# Side-chain changes in a minibinder against fumarate hydratase

The target is fumarate hydratase from Enterobacterales, represented by a sequence that may cover only one domain of the protein. The site is largely helical, with adjoining loops, and mixes charged and nonpolar side chains.

Target sequence: MDTDDQRREQVDQEVGCAVRRLIEENKAIDRDHLVAMLQLIQRDEAGTPREAALAAAAQLVALGK

Starting minibinder, 85 residues: SSSSYYILDGKKYKSPREIFEAKKKEAEKRGGVLSDNALLGRAVSALFQGDIELFKELAEFIKENYPDLRDIVKKAKEKVEEQLQ

Structure prediction before any mutation:
């Protein structure tokens, strides 16, 4: 059963995962790189349970200041 | 500190620490542990959403409890500060 708390935790996990990936690749941690990384992982995870959380994470980061 | 509260997902919390403790307990009930990625992701999201108060509280929590994550959060903060200048 998905709740808003469970969905937000999954979204937060994907943002954190993408940040770690940026660091591993020696890339700057900024909005554009983070959105691009989340979208890249989303494409790699097409058809998996992670896909929806990755899409939401990219949207969350893109829509902030 | 103050007696103010935070509203996240329709719930009231006294501090970002309470938010993360509640999520940690929920994950433990499912046989898991609150991942470092979820904590890191919430802090970075707060930063890019412009919720600087939430970010500062989360950064302090990370500094006290997750020293390996501290440098990552500091690096993200420095990047945002560069963009503001």
């Amino acid at each position: 059963m998905d709740t808003d708390d469970q969905r937000r935790e999954q979204v937060d996990q994907e943002v954190g995962c993408a940040v770690r990936r940026l660091i591993e690749e020696n890339k700057a941690i900024d909005r554009d790189h983070l959105v691009a990384m989340l979208q890249l992982i989303q494409r790699d995870e097409a058809g998996t349970p992670r896909e929806a959380a990755l899409a939401a994470a990219a949207q969350l980061v893109a829509l902030g200041k | 500190s103050s007696s103010s509260y935070y509203i996240l997902d329709g719930k009231k919390y006294k501090s970002p620490r309470e938010i993360f403790e509640a999520k940690k307990k929920e994950a433990e009930k499912r046989g898991g542990v609150l991942s470092d990625n979820a904590l890191l992701g919430r802090a970075v999201s707060a930063l890019f959403q412009g919720d600087i108060e939430l970010f500062k509280e989360l950064a302090e929590f990370i500094k006290e409890n997750y020293p390996d994550l501290r440098d990552i959060v500091k690096k993200a903060k420095e990047k945002v500060e560069e963009q503001l200048q």

All structures and effects on binding described here come from computation, not experiment.

At the outset, the binder's second helix supplies most of the contacts, reaching from target Arg8 and Asp12 across Val15 and Val19 to Leu34. Its first helix lies near target Asp5 and Glu9, and its fourth meets target Ile23 and Ile29. Each step alters the incumbent, the best binder so far, and its changes are carried forward only if the variant is predicted to bind better.

## Step 1: Ile72Met

On this prediction, Ile72Met would leave binding about the same. Binder Ile72, in helix 4, rests against target Ile23, and the longer methionine keeps that contact while also reaching target Arg20. The extra reach brings no evident benefit, and the starting design remains the incumbent.

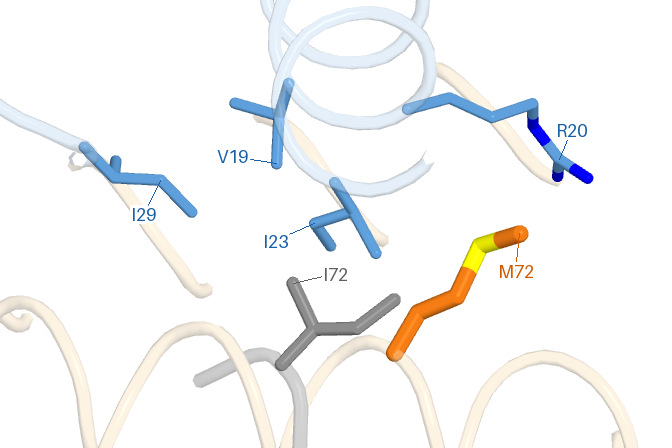
Ile72Met beside target Val19, Arg20, Ile23 and Ile29, with the old side chain gray, the new one orange and target residues blue. Each close-up shows one of several predicted models, with close polar atoms joined by dashes; some don't hold up in repeat predictions, and the text doesn't count them.

## Step 2: Gly41Leu and Lys75Val

With the incumbent as the baseline, Gly41Leu with Lys75Val sharply lowers predicted affinity. Binder Gly41, in helix 2, only grazes target Asp12, Val15 and Gly16, while binder Lys75 has no stable partner. The variant cannot be placed reliably on the target and is discarded. Glycine may permit a close approach of helices that leucine obstructs, although the two changes are not separated.

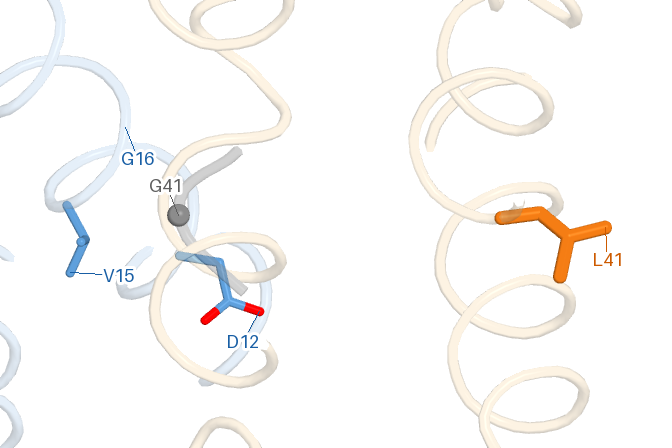
Gly41Leu, with the variant laid onto the earlier design's pose, beside target Asp12, Val15 and Gly16.

## Step 3: Glu26Arg, Ala27Leu and Arg30His

In silico, Glu26Arg, Ala27Leu and Arg30His together should scarcely alter affinity. These helix 1 changes remove both the like-charge pairing of binder Glu26 with target Asp5 and the salt bridge from binder Arg30 to target Glu9. None of the new side chains engages the target steadily. The lost repulsion and lost attraction may cancel, or both may be minor. The incumbent stands.

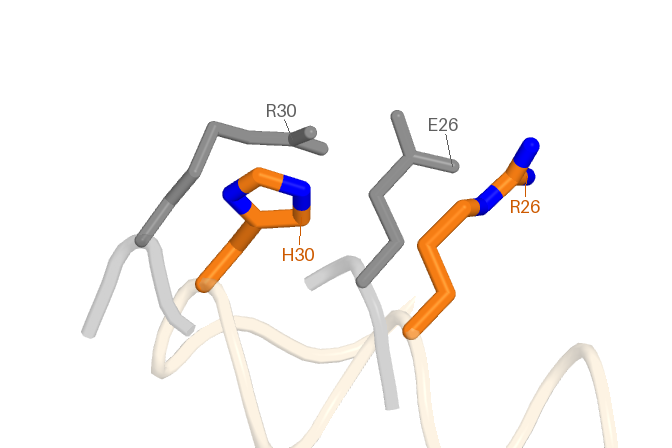
Glu26Arg and Arg30His, with the old binder laid onto the new pose and no target residue close enough to draw.

## Step 4: Gly41Ile and Gly50Lys

Gly41Ile with Gly50Lys is modelled as probably far looser than the incumbent. Binder Gly50, in a loop, originally just brushes target Lys65, so a lysine there could introduce repulsion. Isoleucine at binder position 41 again adds bulk opposite the target helix, and again no dependable binding arrangement emerges. Crowding at that position would explain both results. Neither change is kept.

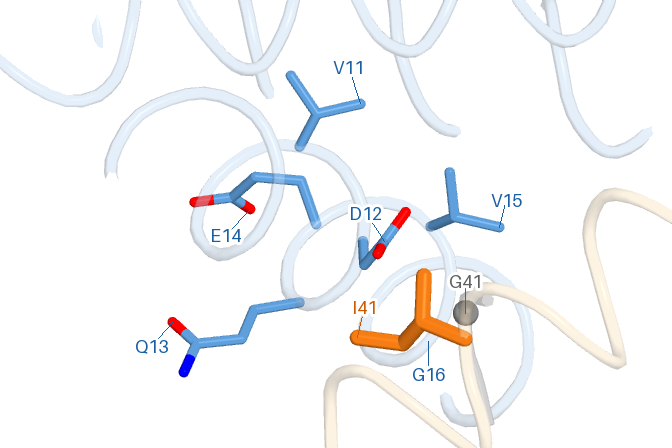
Gly41Ile beside target Val11, Asp12, Gln13, Glu14, Val15 and Gly16.

## Step 5: Asn37Asp, Ser45Ile and Ile72Met

For the variant with Asn37Asp, Ser45Ile and Ile72Met, we would expect stronger binding than the incumbent's. Binder Asp37 still lies against target Gln13 and Gly16, but forms a salt bridge with target Arg20 where asparagine made a hydrogen bond. Binder Ile45 fits against target Val15 and Leu60, a nonpolar patch that serine hardly reached.

Binder Met72 repeats the contacts that made little difference alone, so the gain probably comes from position 37, position 45 or both. Elsewhere, binder Phe48 gains contact with target Val61, and binder Lys75 with target Ile23. All three changes are carried forward.

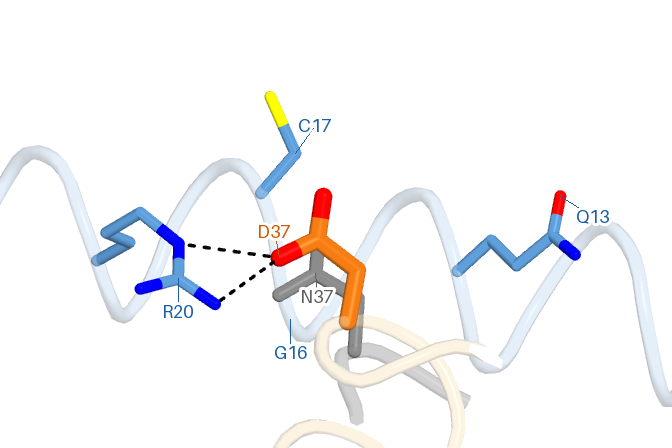
Asn37Asp beside target Gln13, Gly16, Cys17 and Arg20.

## Step 6: Ala38His

On this prediction, Ala38His would weaken binding. Binder Ala38, in helix 2, sits against target Asp12 and Gln13. Histidine keeps both contacts, reaches target Glu9 and hydrogen-bonds to target Asp12, so the contacts alone do not explain the decline. Fitting a large polar ring here may cost more than it returns. Alanine stays.

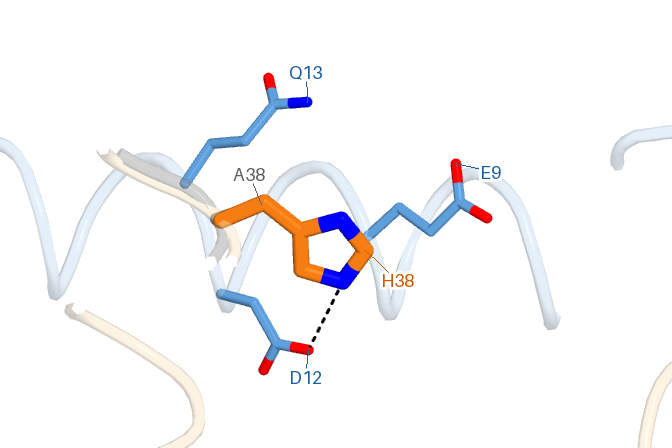
Ala38His beside target Glu9, Asp12 and Gln13.

## Step 7: Glu26Ser and Met72Val

Relative to the incumbent, Glu26Ser with Met72Val raises computed affinity. Binder Glu26 by now has no steady contact, whereas serine hydrogen-bonds to target Asp5. Binder Val72 largely withdraws from target Arg20 and Ile23.

Salt bridges also form from binder Lys23 to target Asp12 and from binder Arg30 to target Glu9. Removing a negative charge may help helix 1 settle against this acidic face, though the valine's contribution cannot be separated. Both changes enter the incumbent.

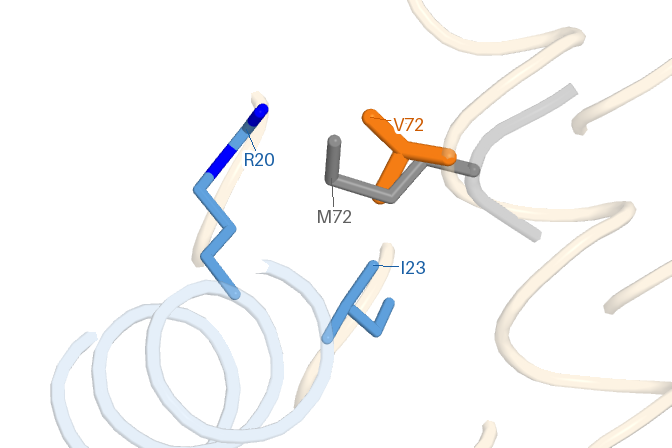
Met72Val beside target Arg20 and Ile23.

## Step 8: Arg42Ile

In silico, Arg42Ile should lower affinity. Binder Arg42, in helix 2, both touches target Asp12 and forms a salt bridge with it. Isoleucine preserves only the touch, and the bridge from binder Lys23 to the same aspartate also disappears. New contacts from binder Leu8 to target Gln59 and Leu60 apparently cannot make up for the lost charge pairing. Arginine is retained.

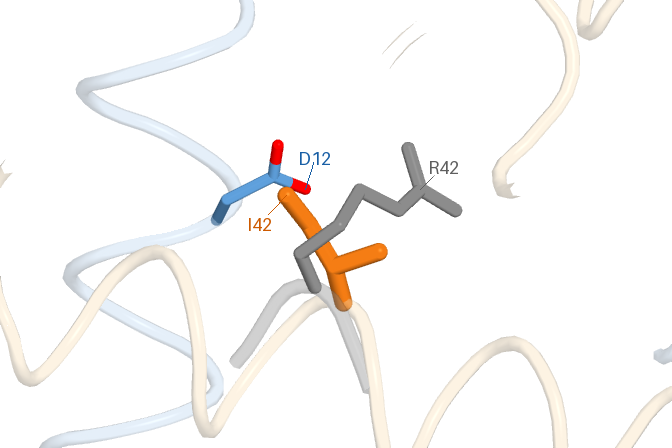
Arg42Ile beside target Asp12.

## Step 9: Asp9Asn and Glu60Asp

Asp9Asn with Glu60Asp is modelled as probably looser than the incumbent. Binder Asp9, in a loop, has a salt bridge to target Arg8, which the neutral amide reduces to a hydrogen bond. Binder position 60, in helix 3, has no lasting target contact with either side chain. The lost charge at position 9 is therefore the likelier cause, and neither change is adopted.

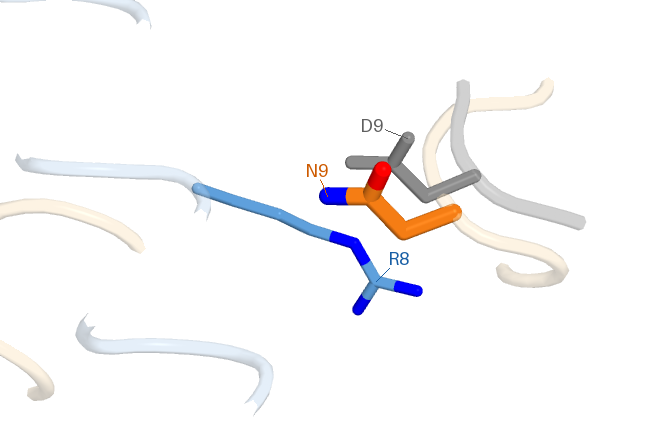
Asp9Asn beside target Arg8.

## Step 10: Ala27Asp and Asp37Asn

For the variant with Ala27Asp and Asp37Asn, we would expect much weaker binding than the incumbent's. Binder Asn37 adds contact with target Cys17 but gives up the salt bridge to target Arg20. Binder Asp27 puts a negative charge where alanine skimmed target Glu9, and finds no stable partner. The whole binder shifts, and its Lys23 parts from target Asp12. Both charge changes could contribute, and both are dropped.

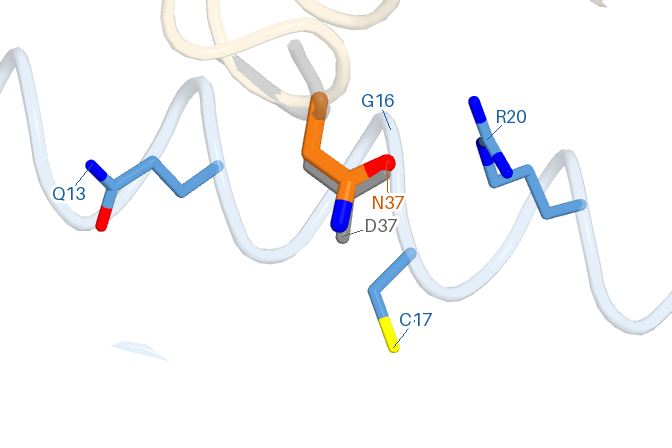
Asp37Asn beside target Gln13, Gly16, Cys17 and Arg20.

## Step 11: Asp37Thr and Gln83Phe

On this prediction, Asp37Thr with Gln83Phe would make binding far weaker. Binder Thr37 touches target Gln13, Gly16, Cys17 and Arg20, but offers the arginine a hydrogen bond in place of a salt bridge. In helix 4, binder Phe83 meets target Asp30 as glutamine did, setting a nonpolar ring beside a carboxylate. Together with step 10, this suggests that charge matters at position 37, though neither step isolates it. The incumbent is unchanged.

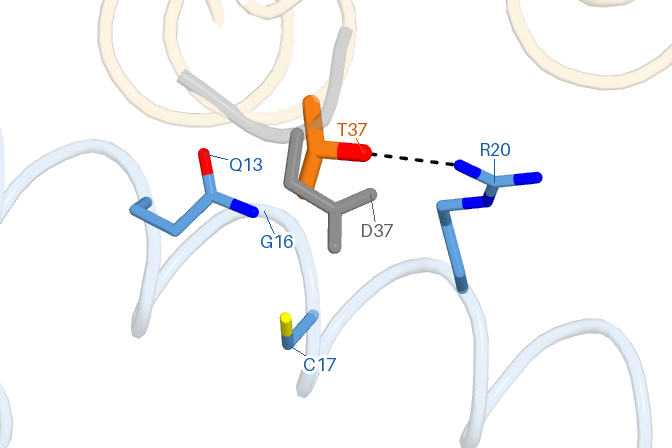
Asp37Thr beside target Gln13, Gly16, Cys17 and Arg20.

## Step 12: Asp9Ser, Gly41Thr and Phe48His

With the incumbent as the baseline, Asp9Ser, Gly41Thr and Phe48His greatly lower predicted affinity. They remove the acidic partner of target Arg8, enlarge the closely placed glycine, and put a more polar ring where binder Phe48 nestles among target Ile29, Asp30, Arg31, Leu34 and Val61. With no trustworthy model of the complex, the loss cannot be apportioned. The variant is set aside.

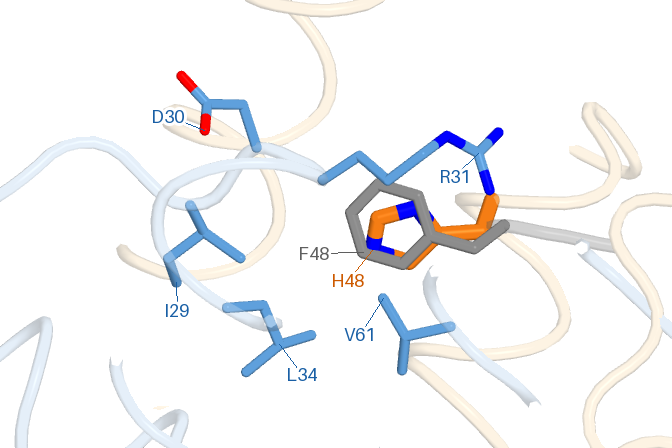
Phe48His, with the variant laid onto the earlier design's pose, beside target Ile29, Asp30, Arg31, Leu34 and Val61.

## Step 13: Val80Ile

In silico, Val80Ile should raise affinity. Binder position 80, in helix 4, contacts target Ile29 before and after, and the added methylene group plausibly improves this hydrophobic fit. Binder Phe48 regains a backbone hydrogen bond to target Arg31, and binder Gln49 comes against target Leu60. The hydrogen bond from binder Ser26 to target Asp5 disappears, suggesting that it is dispensable. Ile80 joins the incumbent.

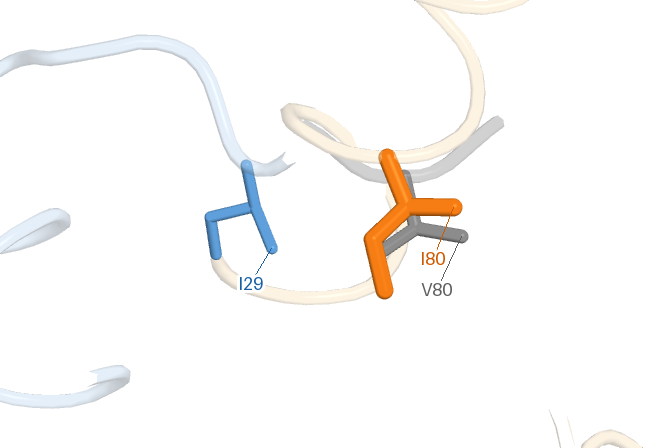
Val80Ile beside target Ile29.

## Step 14: Arg30Tyr and Ile45Ser

Arg30Tyr with Ile45Ser is modelled as probably much looser than the incumbent. Binder Arg30 touches target Gln6 and pairs with target Glu9, while tyrosine holds neither. Binder Ser45 scarcely reaches target Asp12, Val15 and Leu60, which isoleucine covered. Since losing Arg30 was tolerated in step 3, albeit in another background, the lost nonpolar packing is the stronger suspect. Neither change is kept.

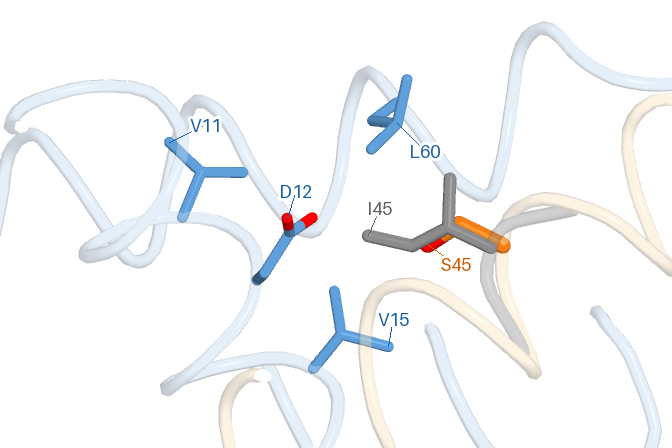
Ile45Ser beside target Val11, Asp12, Val15 and Leu60.

## Step 15: Leu34Pro and Phe48Asn

For the variant with Leu34Pro and Phe48Asn, we would expect far weaker binding than the incumbent's. Binder Asn48 hydrogen-bonds to target Arg31 and the backbone of target Val61, but the phenyl ring's broad packing is gone. Binder Pro34 loses leucine's contact with target Glu9 and may also constrain the loop before helix 2. The new polar bonds apparently cannot offset these losses, and the incumbent stands.

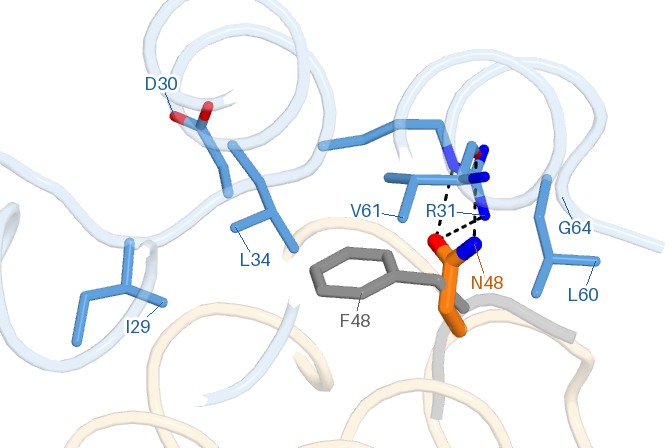
Phe48Asn beside target Ile29, Asp30, Arg31, Leu34, Leu60, Val61 and Gly64.

## Step 16: Leu69Trp and Lys75Ile

On this prediction, Leu69Trp with Lys75Ile would weaken binding greatly. In helix 4, binder Trp69 presses against target Arg20, which leucine only grazed, and binder Ile75 preserves lysine's contact with target Ile23. These local contacts do not explain so large a fall. The effect may be indirect, since binder Ser35 loses a hydrogen bond to target Gln13 and binder Lys79 loses its packing against target Asn26. Both changes are discarded.

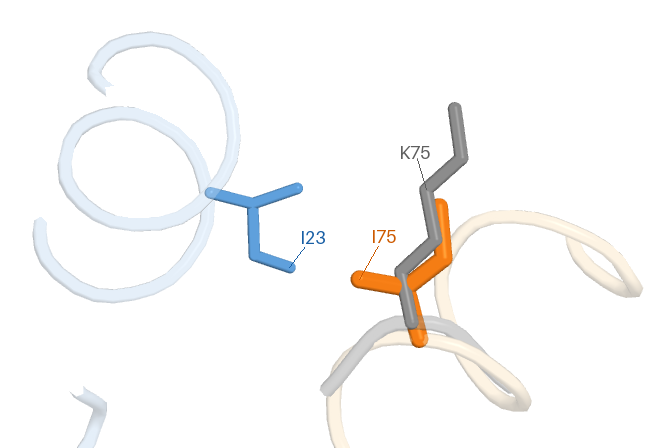
Lys75Ile beside target Ile23.

## Step 17: Tyr6Ile and Ala22Ser

Relative to the incumbent, Tyr6Ile with Ala22Ser raises predicted affinity. Neither binder position, in strand 1 and helix 1 respectively, engages the target steadily before or after. The contacts offer no explanation, although an effect on the binder's own fold is possible. Both changes are carried forward.

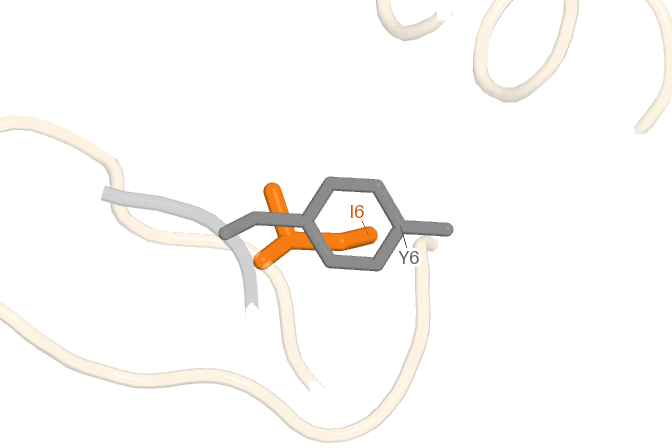
Tyr6Ile, with no target residue close enough to draw.

## The resulting design

The best design overall is the incumbent after step 17, which is predicted to bind far better than the start. It carries Tyr6Ile, Ala22Ser, Glu26Ser, Asn37Asp, Ser45Ile, Ile72Val (by way of methionine) and Val80Ile, and its interface is modelled with confidence.

Final sequence: SSSSYIILDGKKYKSPREIFESKKKSAEKRGGVLSDDALLGRAVIALFQGDIELFKELAEFIKENYPDLRDVVKKAKEKIEEQLQ

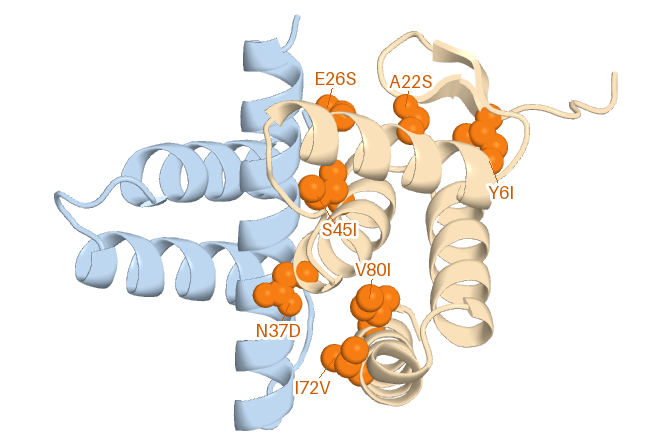
The whole final complex, with the target pale blue, the binder pale orange and side chains that differ from the start as orange spheres.

## What this target wants from a binder

The predictions favor an interface carried by binder helix 2, with an acid at position 37 facing target Arg20, a branched hydrophobic side chain at 45 over target Val15 and Leu60, and a nonpolar aromatic ring at 48 against target Leu34 and Val61. In helix 4, they prefer isoleucine to valine at position 80, opposite target Ile29, while position 72 accepts several nonpolar residues.

Around this core they favor complementary charge: binder Asp9 opposite target Arg8, and binder Lys23, Arg30 and Arg42 near target Glu9 and Asp12. Arginine is preferred to isoleucine at position 42, although its salt bridge comes and goes and is absent from the final model.

The predictions also favor keeping binder Ala38 and Gly41 small. The changes to avoid are added bulk at those positions, a neutral residue at 9 or 37, and a polar one at 45 or 48, along with the pairing of Trp69 and Ile75. The preferences at 38, 42 and 80 rest on single changes, whereas the others are inferred mainly from combinations and are less certain.